The target is UPF0235 protein HUU18_09860 from Phycisphaerae.

Target sequence: MGDKSGESRGDTRPGGCRIALRVVPGSRRDSIVGWLGERLKVKIAAPPQDGRANQGVIRLLARALGVSEKSVTIINGEHMPEKVVEIAGVDPAWARQRLEGEMSRG

Starting nanobody, numbered sequentially: QVQLVESGGGLVQAEGSLRLSCLVSGDITFFAFMGWYRQAPGKQREFVARIFGSGTINYADSVRGRFTISKDNSKKTLYLQMGSLQPEDTAVYYCRLKGEDDYWGQGTQVTVSS

All structures and binding effects described here were computed, not measured.

## Trial 1

The binder's Ser54 went to Ala and Gly99 to Ile. Ser54, in CDR2, lay against target Trp35 and hydrogen-bonded to target Glu100; Gly99, in CDR3, grazed target Val33. Introduced into the starting design, the pair produced a loss in predicted binding. Ala54 kept the Trp35 contact but lost the hydrogen bond, the likely cost, while Ile99 gained nothing.

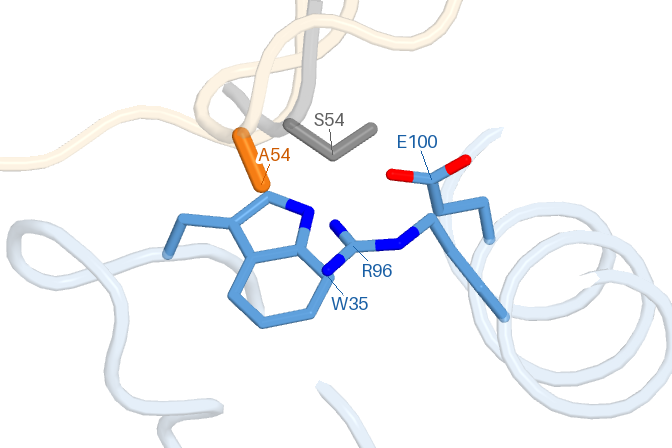
Ser54 to Ala near target Trp35 and Glu100, with old side chains gray, new ones orange and target residues blue. These views use one predicted model apiece and draw its polar contacts as dashes; some don't hold up in repeat predictions, and the text doesn't count them.

## Trial 2

In CDR1, Phe31 became Tyr and Ala32 became Phe. The former made a backbone-to-backbone hydrogen bond with target Trp35, and the latter touched target Met103. Here the replacements sharply lowered predicted binding. No reliable complex emerged, perhaps because a ring would not fit in alanine's place.

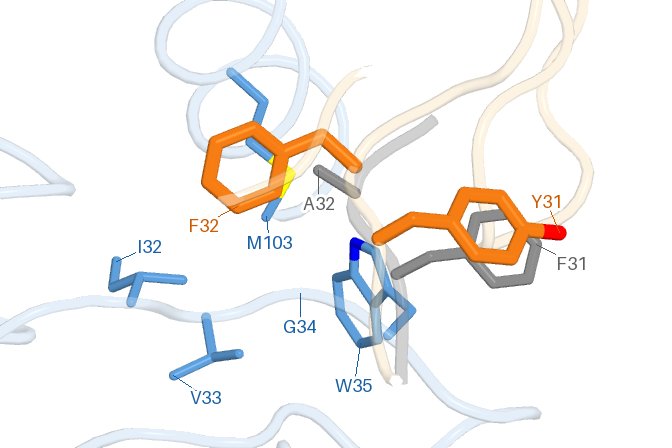
Phe31 to Tyr and Ala32 to Phe near target Trp35 and Met103.

## Trial 3

Phe30 and Gly53 both became Pro. Phe30 lay across the target's strands, contacting Arg22, Gly34, Trp35, Leu36 and Arg39 through Lys41; Gly53 brushed Trp35. The change seemed to hurt predicted binding badly. The model found no convincing placement, plausibly because a broad aromatic contact was gone and two loops were constrained.

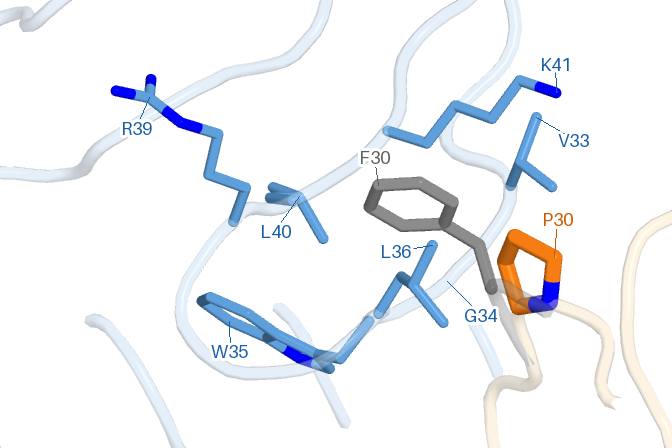
Phe30 to Pro near target Trp35, Leu36 and Lys41.

## Trial 4

Ala32, against target Met103, went to Phe, and the binder's Glu100, salt-bridged to target Lys41 and Lys43, went to Asp. With both adopted, the binder was predicted to hold far more loosely. Its position was uncertain, and suspicion fell on Phe32, shared with trial 2.

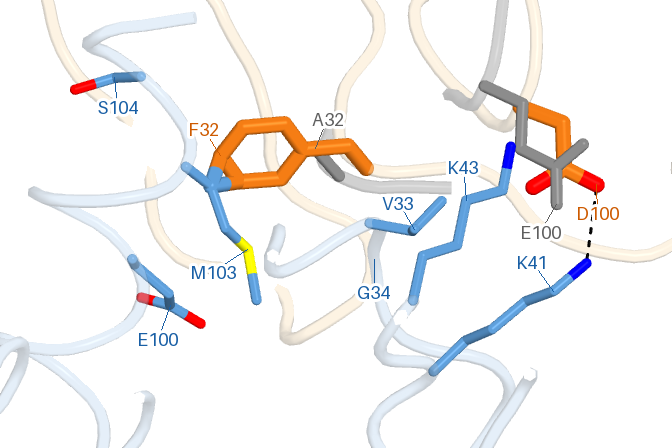
Ala32 to Phe and Glu100 to Asp near target Met103, Lys41 and Lys43.

## Trial 5

Gly99, beside target Val33, became Arg, and the lysine-bridging Glu100 became Asp. Put simply, this made the modelled binder stick more tightly, and it became the parent. Asp100 retained only the Lys43 bridge, and Arg99 hardly engaged. Binder Arg50 now reached target Ser104, and Phe30 traded target Arg22 and Arg39 for Val33. The contacts did not clearly explain the gain.

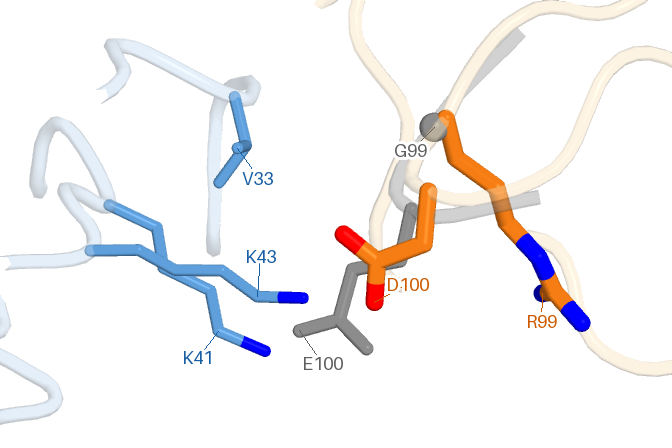
Gly99 to Arg and Glu100 to Asp near target Val33, Lys41 and Lys43.

## Trial 6

Phe31, backbone-bonded to target Trp35, went to Leu, and Ala32, against target Met103, to Gly. Were the parent to take on both, essentially no change in binding would be expected, so it stayed. Leu31 preserved the backbone bond, which needs no aromatic ring. Gly32 made only glancing contacts, and Asp100 regained target Lys41.

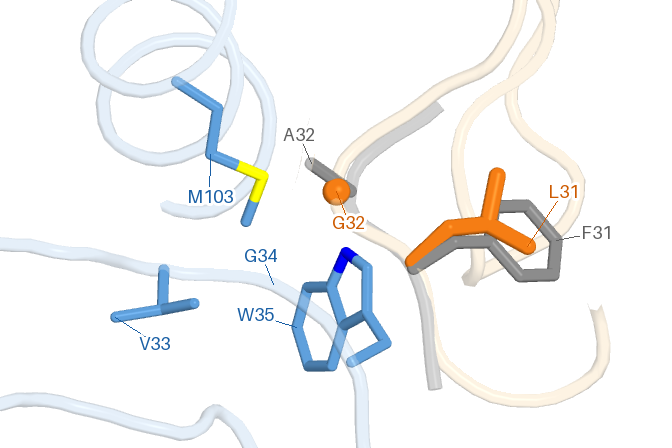
Phe31 to Leu and Ala32 to Gly near target Trp35 and Met103.

## Trial 7

In CDR2, Phe52 became Gly and Thr56 became Ser. Phe52 rested on the target's helical Glu100, Met103 and Ser104, and Thr56 hydrogen-bonded to that glutamate. Introduced into the parent, these produced a large predicted loss. No dependable pose remained; since serine keeps a hydroxyl, the missing ring was the likelier cause.

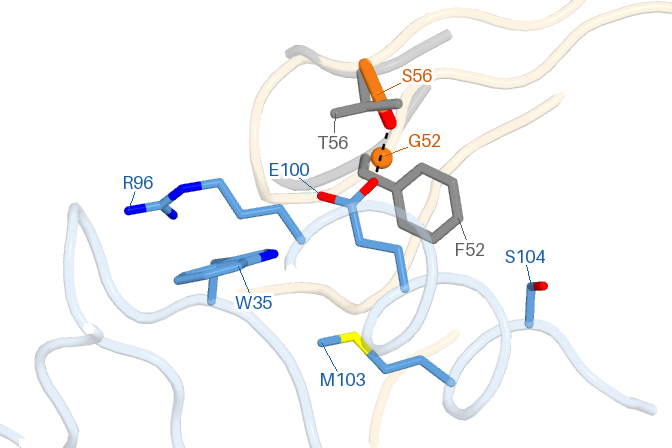
Phe52 to Gly and Thr56 to Ser near target Glu100, Met103 and Ser104.

## Trial 8

Thr29, which skimmed target Trp35 through Gly37, went to Gly, and the backbone-bonded Phe31 to Leu. Here predicted binding rose, giving a new parent. Leu31 kept its bond, and Phe30 recovered target Arg22 and Arg39 while leaving Val33. Glycine's flexibility may have helped seat the neighbouring ring, though it was not tested alone.

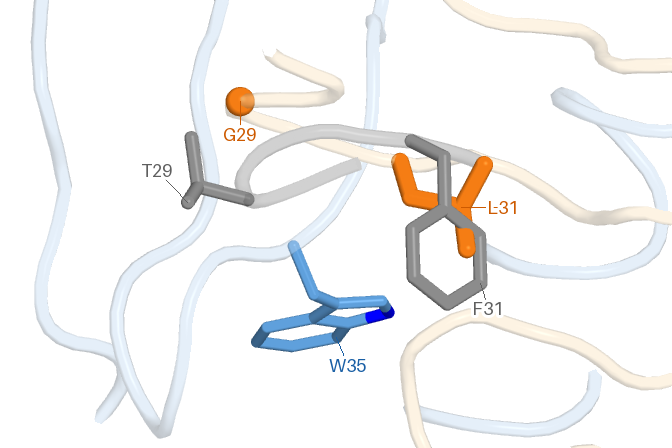
Thr29 to Gly and Phe31 to Leu near target Trp35.

## Trial 9

The binder's Arg96, hydrogen-bonded to the backbone of target Gly106, became Trp, and Arg99, just reaching target Val33, became Tyr. The change seemed to hurt greatly in the prediction. No trustworthy arrangement was found, possibly reflecting a lost hydrogen bond or crowding in CDR3.

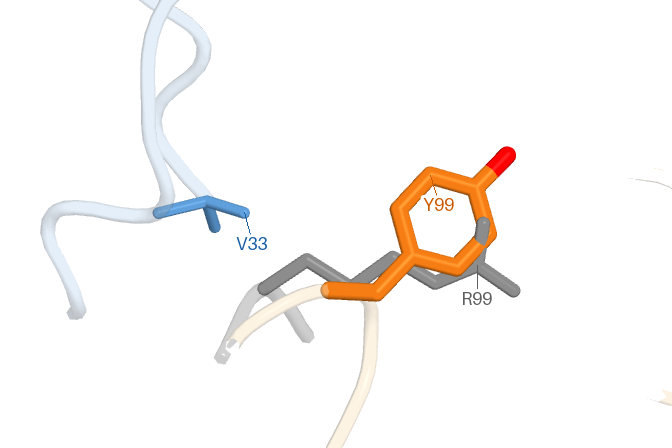
Arg99 to Tyr near target Val33, overlaid on the parent's pose.

## Trial 10

Gly29, lightly touching target Trp35 and Leu36, went to Ser. Ser54, which contacted target Trp35 and Arg96 and hydrogen-bonded to target Glu100, went to Gly. With these adopted, the modelled grip was much looser. Gly54 made only a backbone hydrogen bond to target Arg96, and Phe30 lost target Arg39. As in trial 1, removing the hydroxyl at 54 probably mattered.

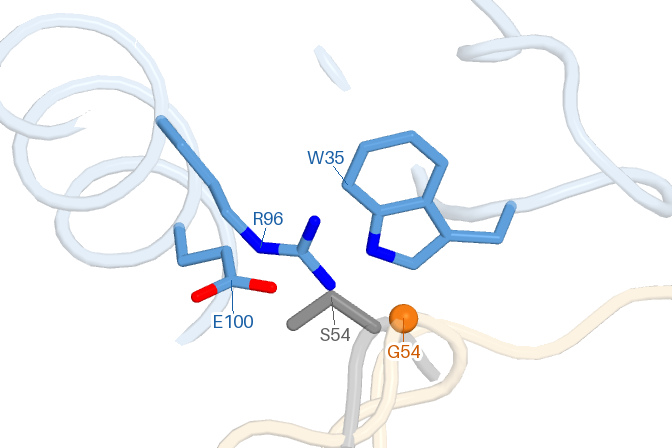
Ser54 to Gly near target Trp35, Arg96 and Glu100.

## Trial 11

Phe30, spread over the target's strands, became Gly, and Ala32, against target Met103, became Phe. Put simply, the binder was predicted to stick far less tightly. It had no well-defined pose, and either the vacancy at 30 or the bulk at 32 could have been responsible.

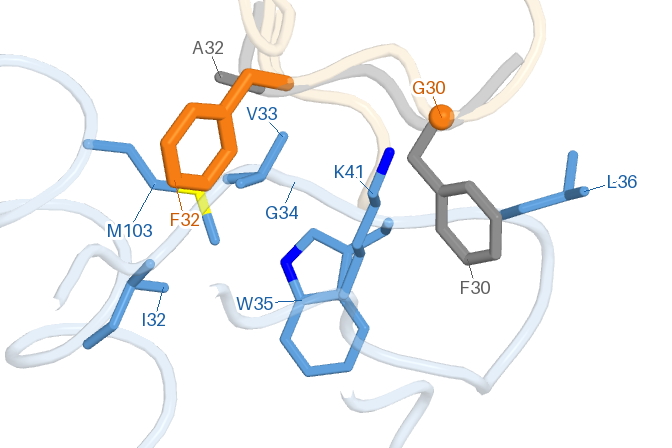
Phe30 to Gly and Ala32 to Phe near target Trp35 and Met103, overlaid on the parent's pose.

## Trial 12

The binder's Phe30 went to Trp, Thr56 to Gln and Arg96 to His. They had engaged the target's strands, Glu100 and Gly106, respectively. Were the parent to take on all three, a large loss of binding would be expected. Trp30 covered much the same patch, but Gln56 moved to target Gln97 and His96 made no stable contact. The two lost hydrogen bonds offered the readiest explanation.

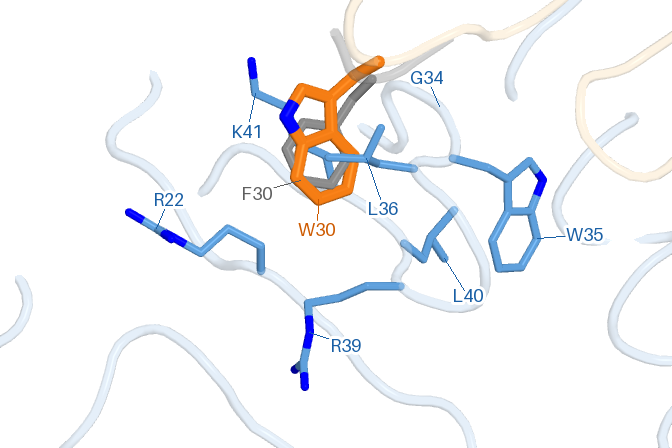
Phe30 to Trp near target Arg22, Trp35 and Lys41.

## Trial 13

Phe33, against target Ser104, became Trp, and Phe52, on the same helix, became Pro. Introduced into the parent, they produced a steep drop in predicted binding. The docking was unreliable; proline removed a helix-facing ring, and tryptophan may have been too large.

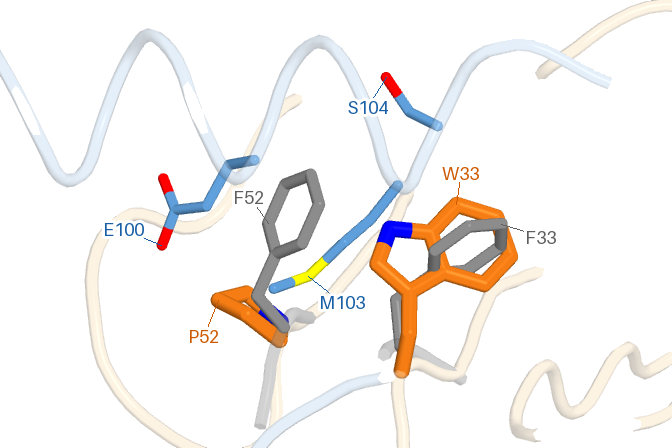
Phe33 to Trp and Phe52 to Pro near target Glu100, Met103 and Ser104, overlaid on the parent's pose.

## Trial 14

Leu31, backbone-bonded to target Trp35, returned to Phe, and Arg99, near target Val33, to Gly. Here predicted binding held about steady, and the parent stayed. Both positions kept their contacts. Unless the effects cancelled, this suggested that the earlier gains owed more to Gly29 and Asp100.

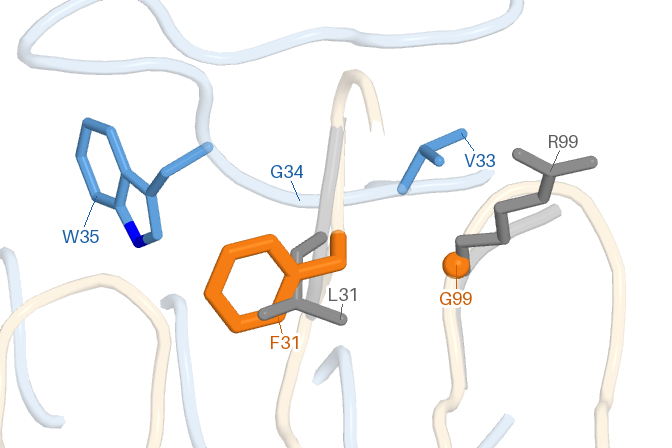
Leu31 to Phe and Arg99 to Gly near target Val33 and Trp35.

## Trial 15

Phe30, on the target's strands, and Phe33, on its Ser104, both went to Leu, while Gly53, near its Trp35, went to Glu. The change seemed to hurt predicted binding severely. No credible complex formed. Leucine may not have replaced the flat rings adequately, or glutamate may have strained CDR2.

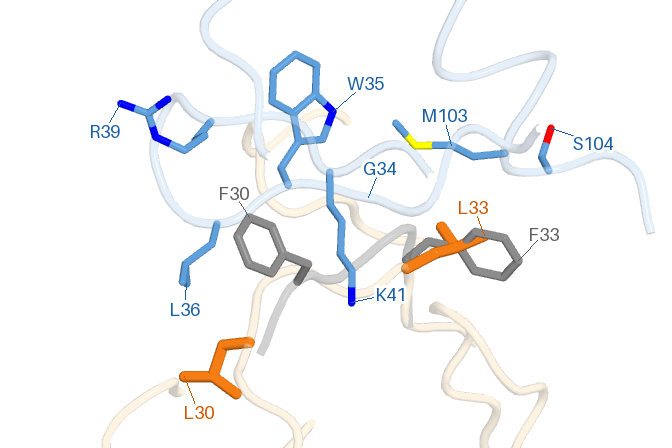
Phe30 and Phe33 to Leu near target Trp35 and Ser104, overlaid on the parent's pose.

## Trial 16

Ala32 became Gly, Phe33 became Tyr and Arg99 became Gly; they had touched target Met103, Ser104 and Val33, respectively. With these adopted, the binder was predicted to bind more tightly and became the parent. Tyr33 contacted both Met103 and Ser104, perhaps using room left by Gly32. Ser54 added a backbone hydrogen bond to target Glu100, while Thr56 let go of it and Asp100 lost target Lys43. Both glycines had appeared in neutral pairs, which pointed to Tyr33 without isolating it.

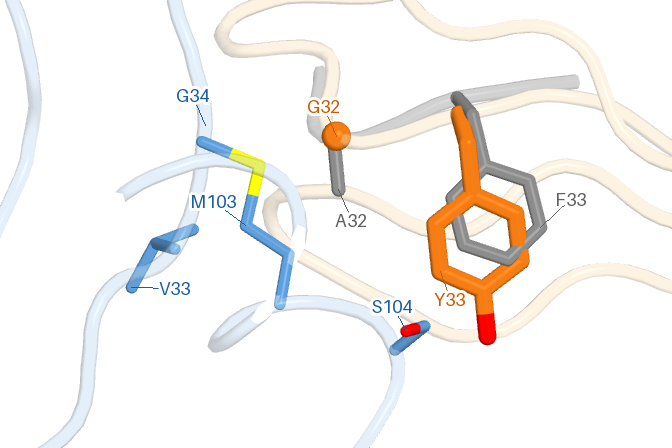
Ala32 to Gly and Phe33 to Tyr near target Met103 and Ser104.

## Trial 17

Phe52 went to Asn, Ser54 to Leu and Gly99 to Trp. Phe52 lay on target Glu100 and Ser104, Ser54 hydrogen-bonded to that glutamate, and Gly99 grazed target Val33. Put simply, the modelled binder stuck far less tightly. Its placement was unresolved, probably because CDR2 lost both ring and hydroxyl.

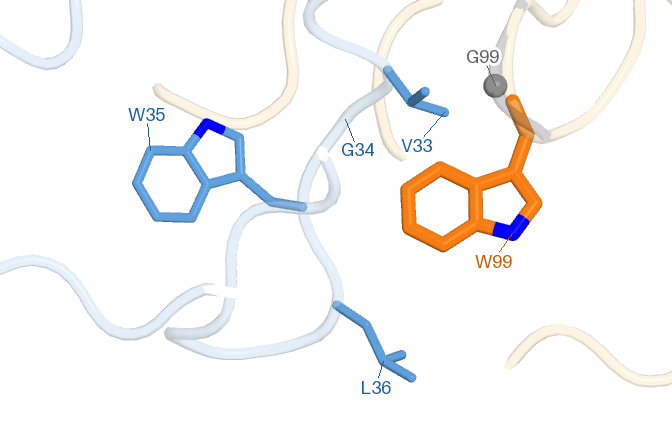
Gly99 to Trp near target Val33, overlaid on the parent's pose.

## Trial 18

Leu31, backbone-bonded to target Trp35, became Arg, and Gly99, beside target Val33, became Asp. Were the parent to take on both, the predicted result would be a major loss. No pose was secure enough to show why, though charge at the previously hydrophobic position 31 may have been unwelcome.

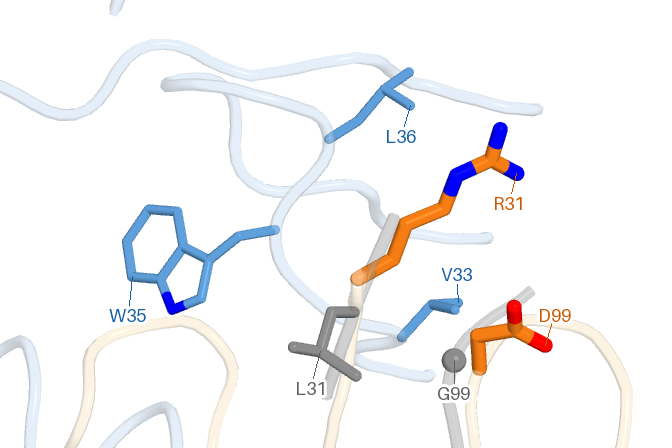
Leu31 to Arg and Gly99 to Asp near target Val33 and Trp35, overlaid on the parent's pose.

## Trial 19

Gly29, skimming target Trp35 and Leu36, and Leu31, backbone-bonded to Trp35, both became Phe. Introduced into the parent, they produced a large loss in predicted binding. The model could not place the binder reliably. Phe31 had been tolerated before, so bulk at 29 was the likelier cause.

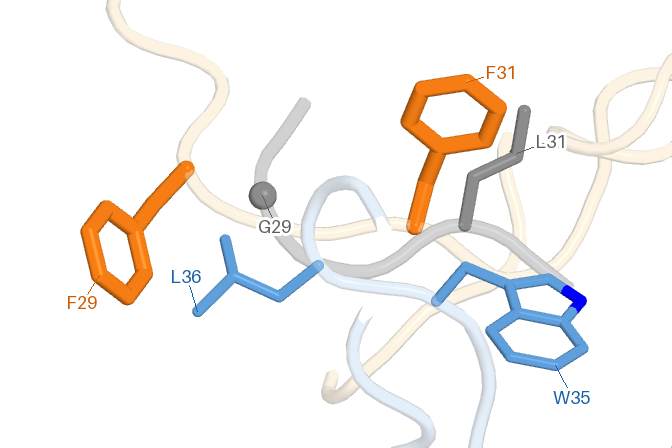
Gly29 and Leu31 to Phe near target Trp35 and Leu36, overlaid on the parent's pose.

## What the predictions favor

The best design came from trial 16, with a confidently modelled interface and far better predicted binding than the start. It carried Thr29 to Gly, Phe31 to Leu, Ala32 to Gly, Phe33 to Tyr and Glu100 to Asp.

Final sequence: QVQLVESGGGLVQAEGSLRLSCLVSGDIGFLGYMGWYRQAPGKQREFVARIFGSGTINYADSVRGRFTISKDNSKKTLYLQMGSLQPEDTAVYYCRLKGDDDYWGQGTQVTVSS

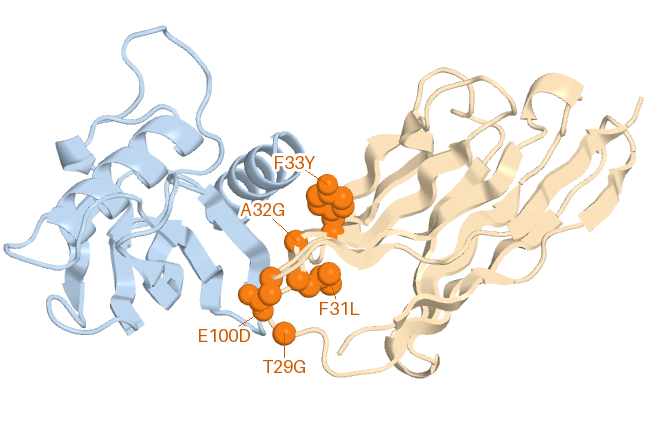
The final complex, with the target pale blue, the binder pale orange and side chains differing from the start as orange spheres.

On the target's strands, the predictions favor the binder's Phe30 across the patch around Trp35, glycine at 29, and Leu or Phe at 31, bonding through its backbone. On the helix, they favor a small residue at 32, the rings of Tyr33 and Phe52, Arg50 against target Ser104, and the Ser54 hydroxyl toward target Glu100. An acid at binder position 100 suits the target's Lys41, while position 99 contributes little contact.

They argue against bulk at 29 or 32, removing the rings at 30 or 52, losing the hydroxyl at 54 and replacing the binder's Arg96. Because replacements always came in groups, each of these preferences remains an inference.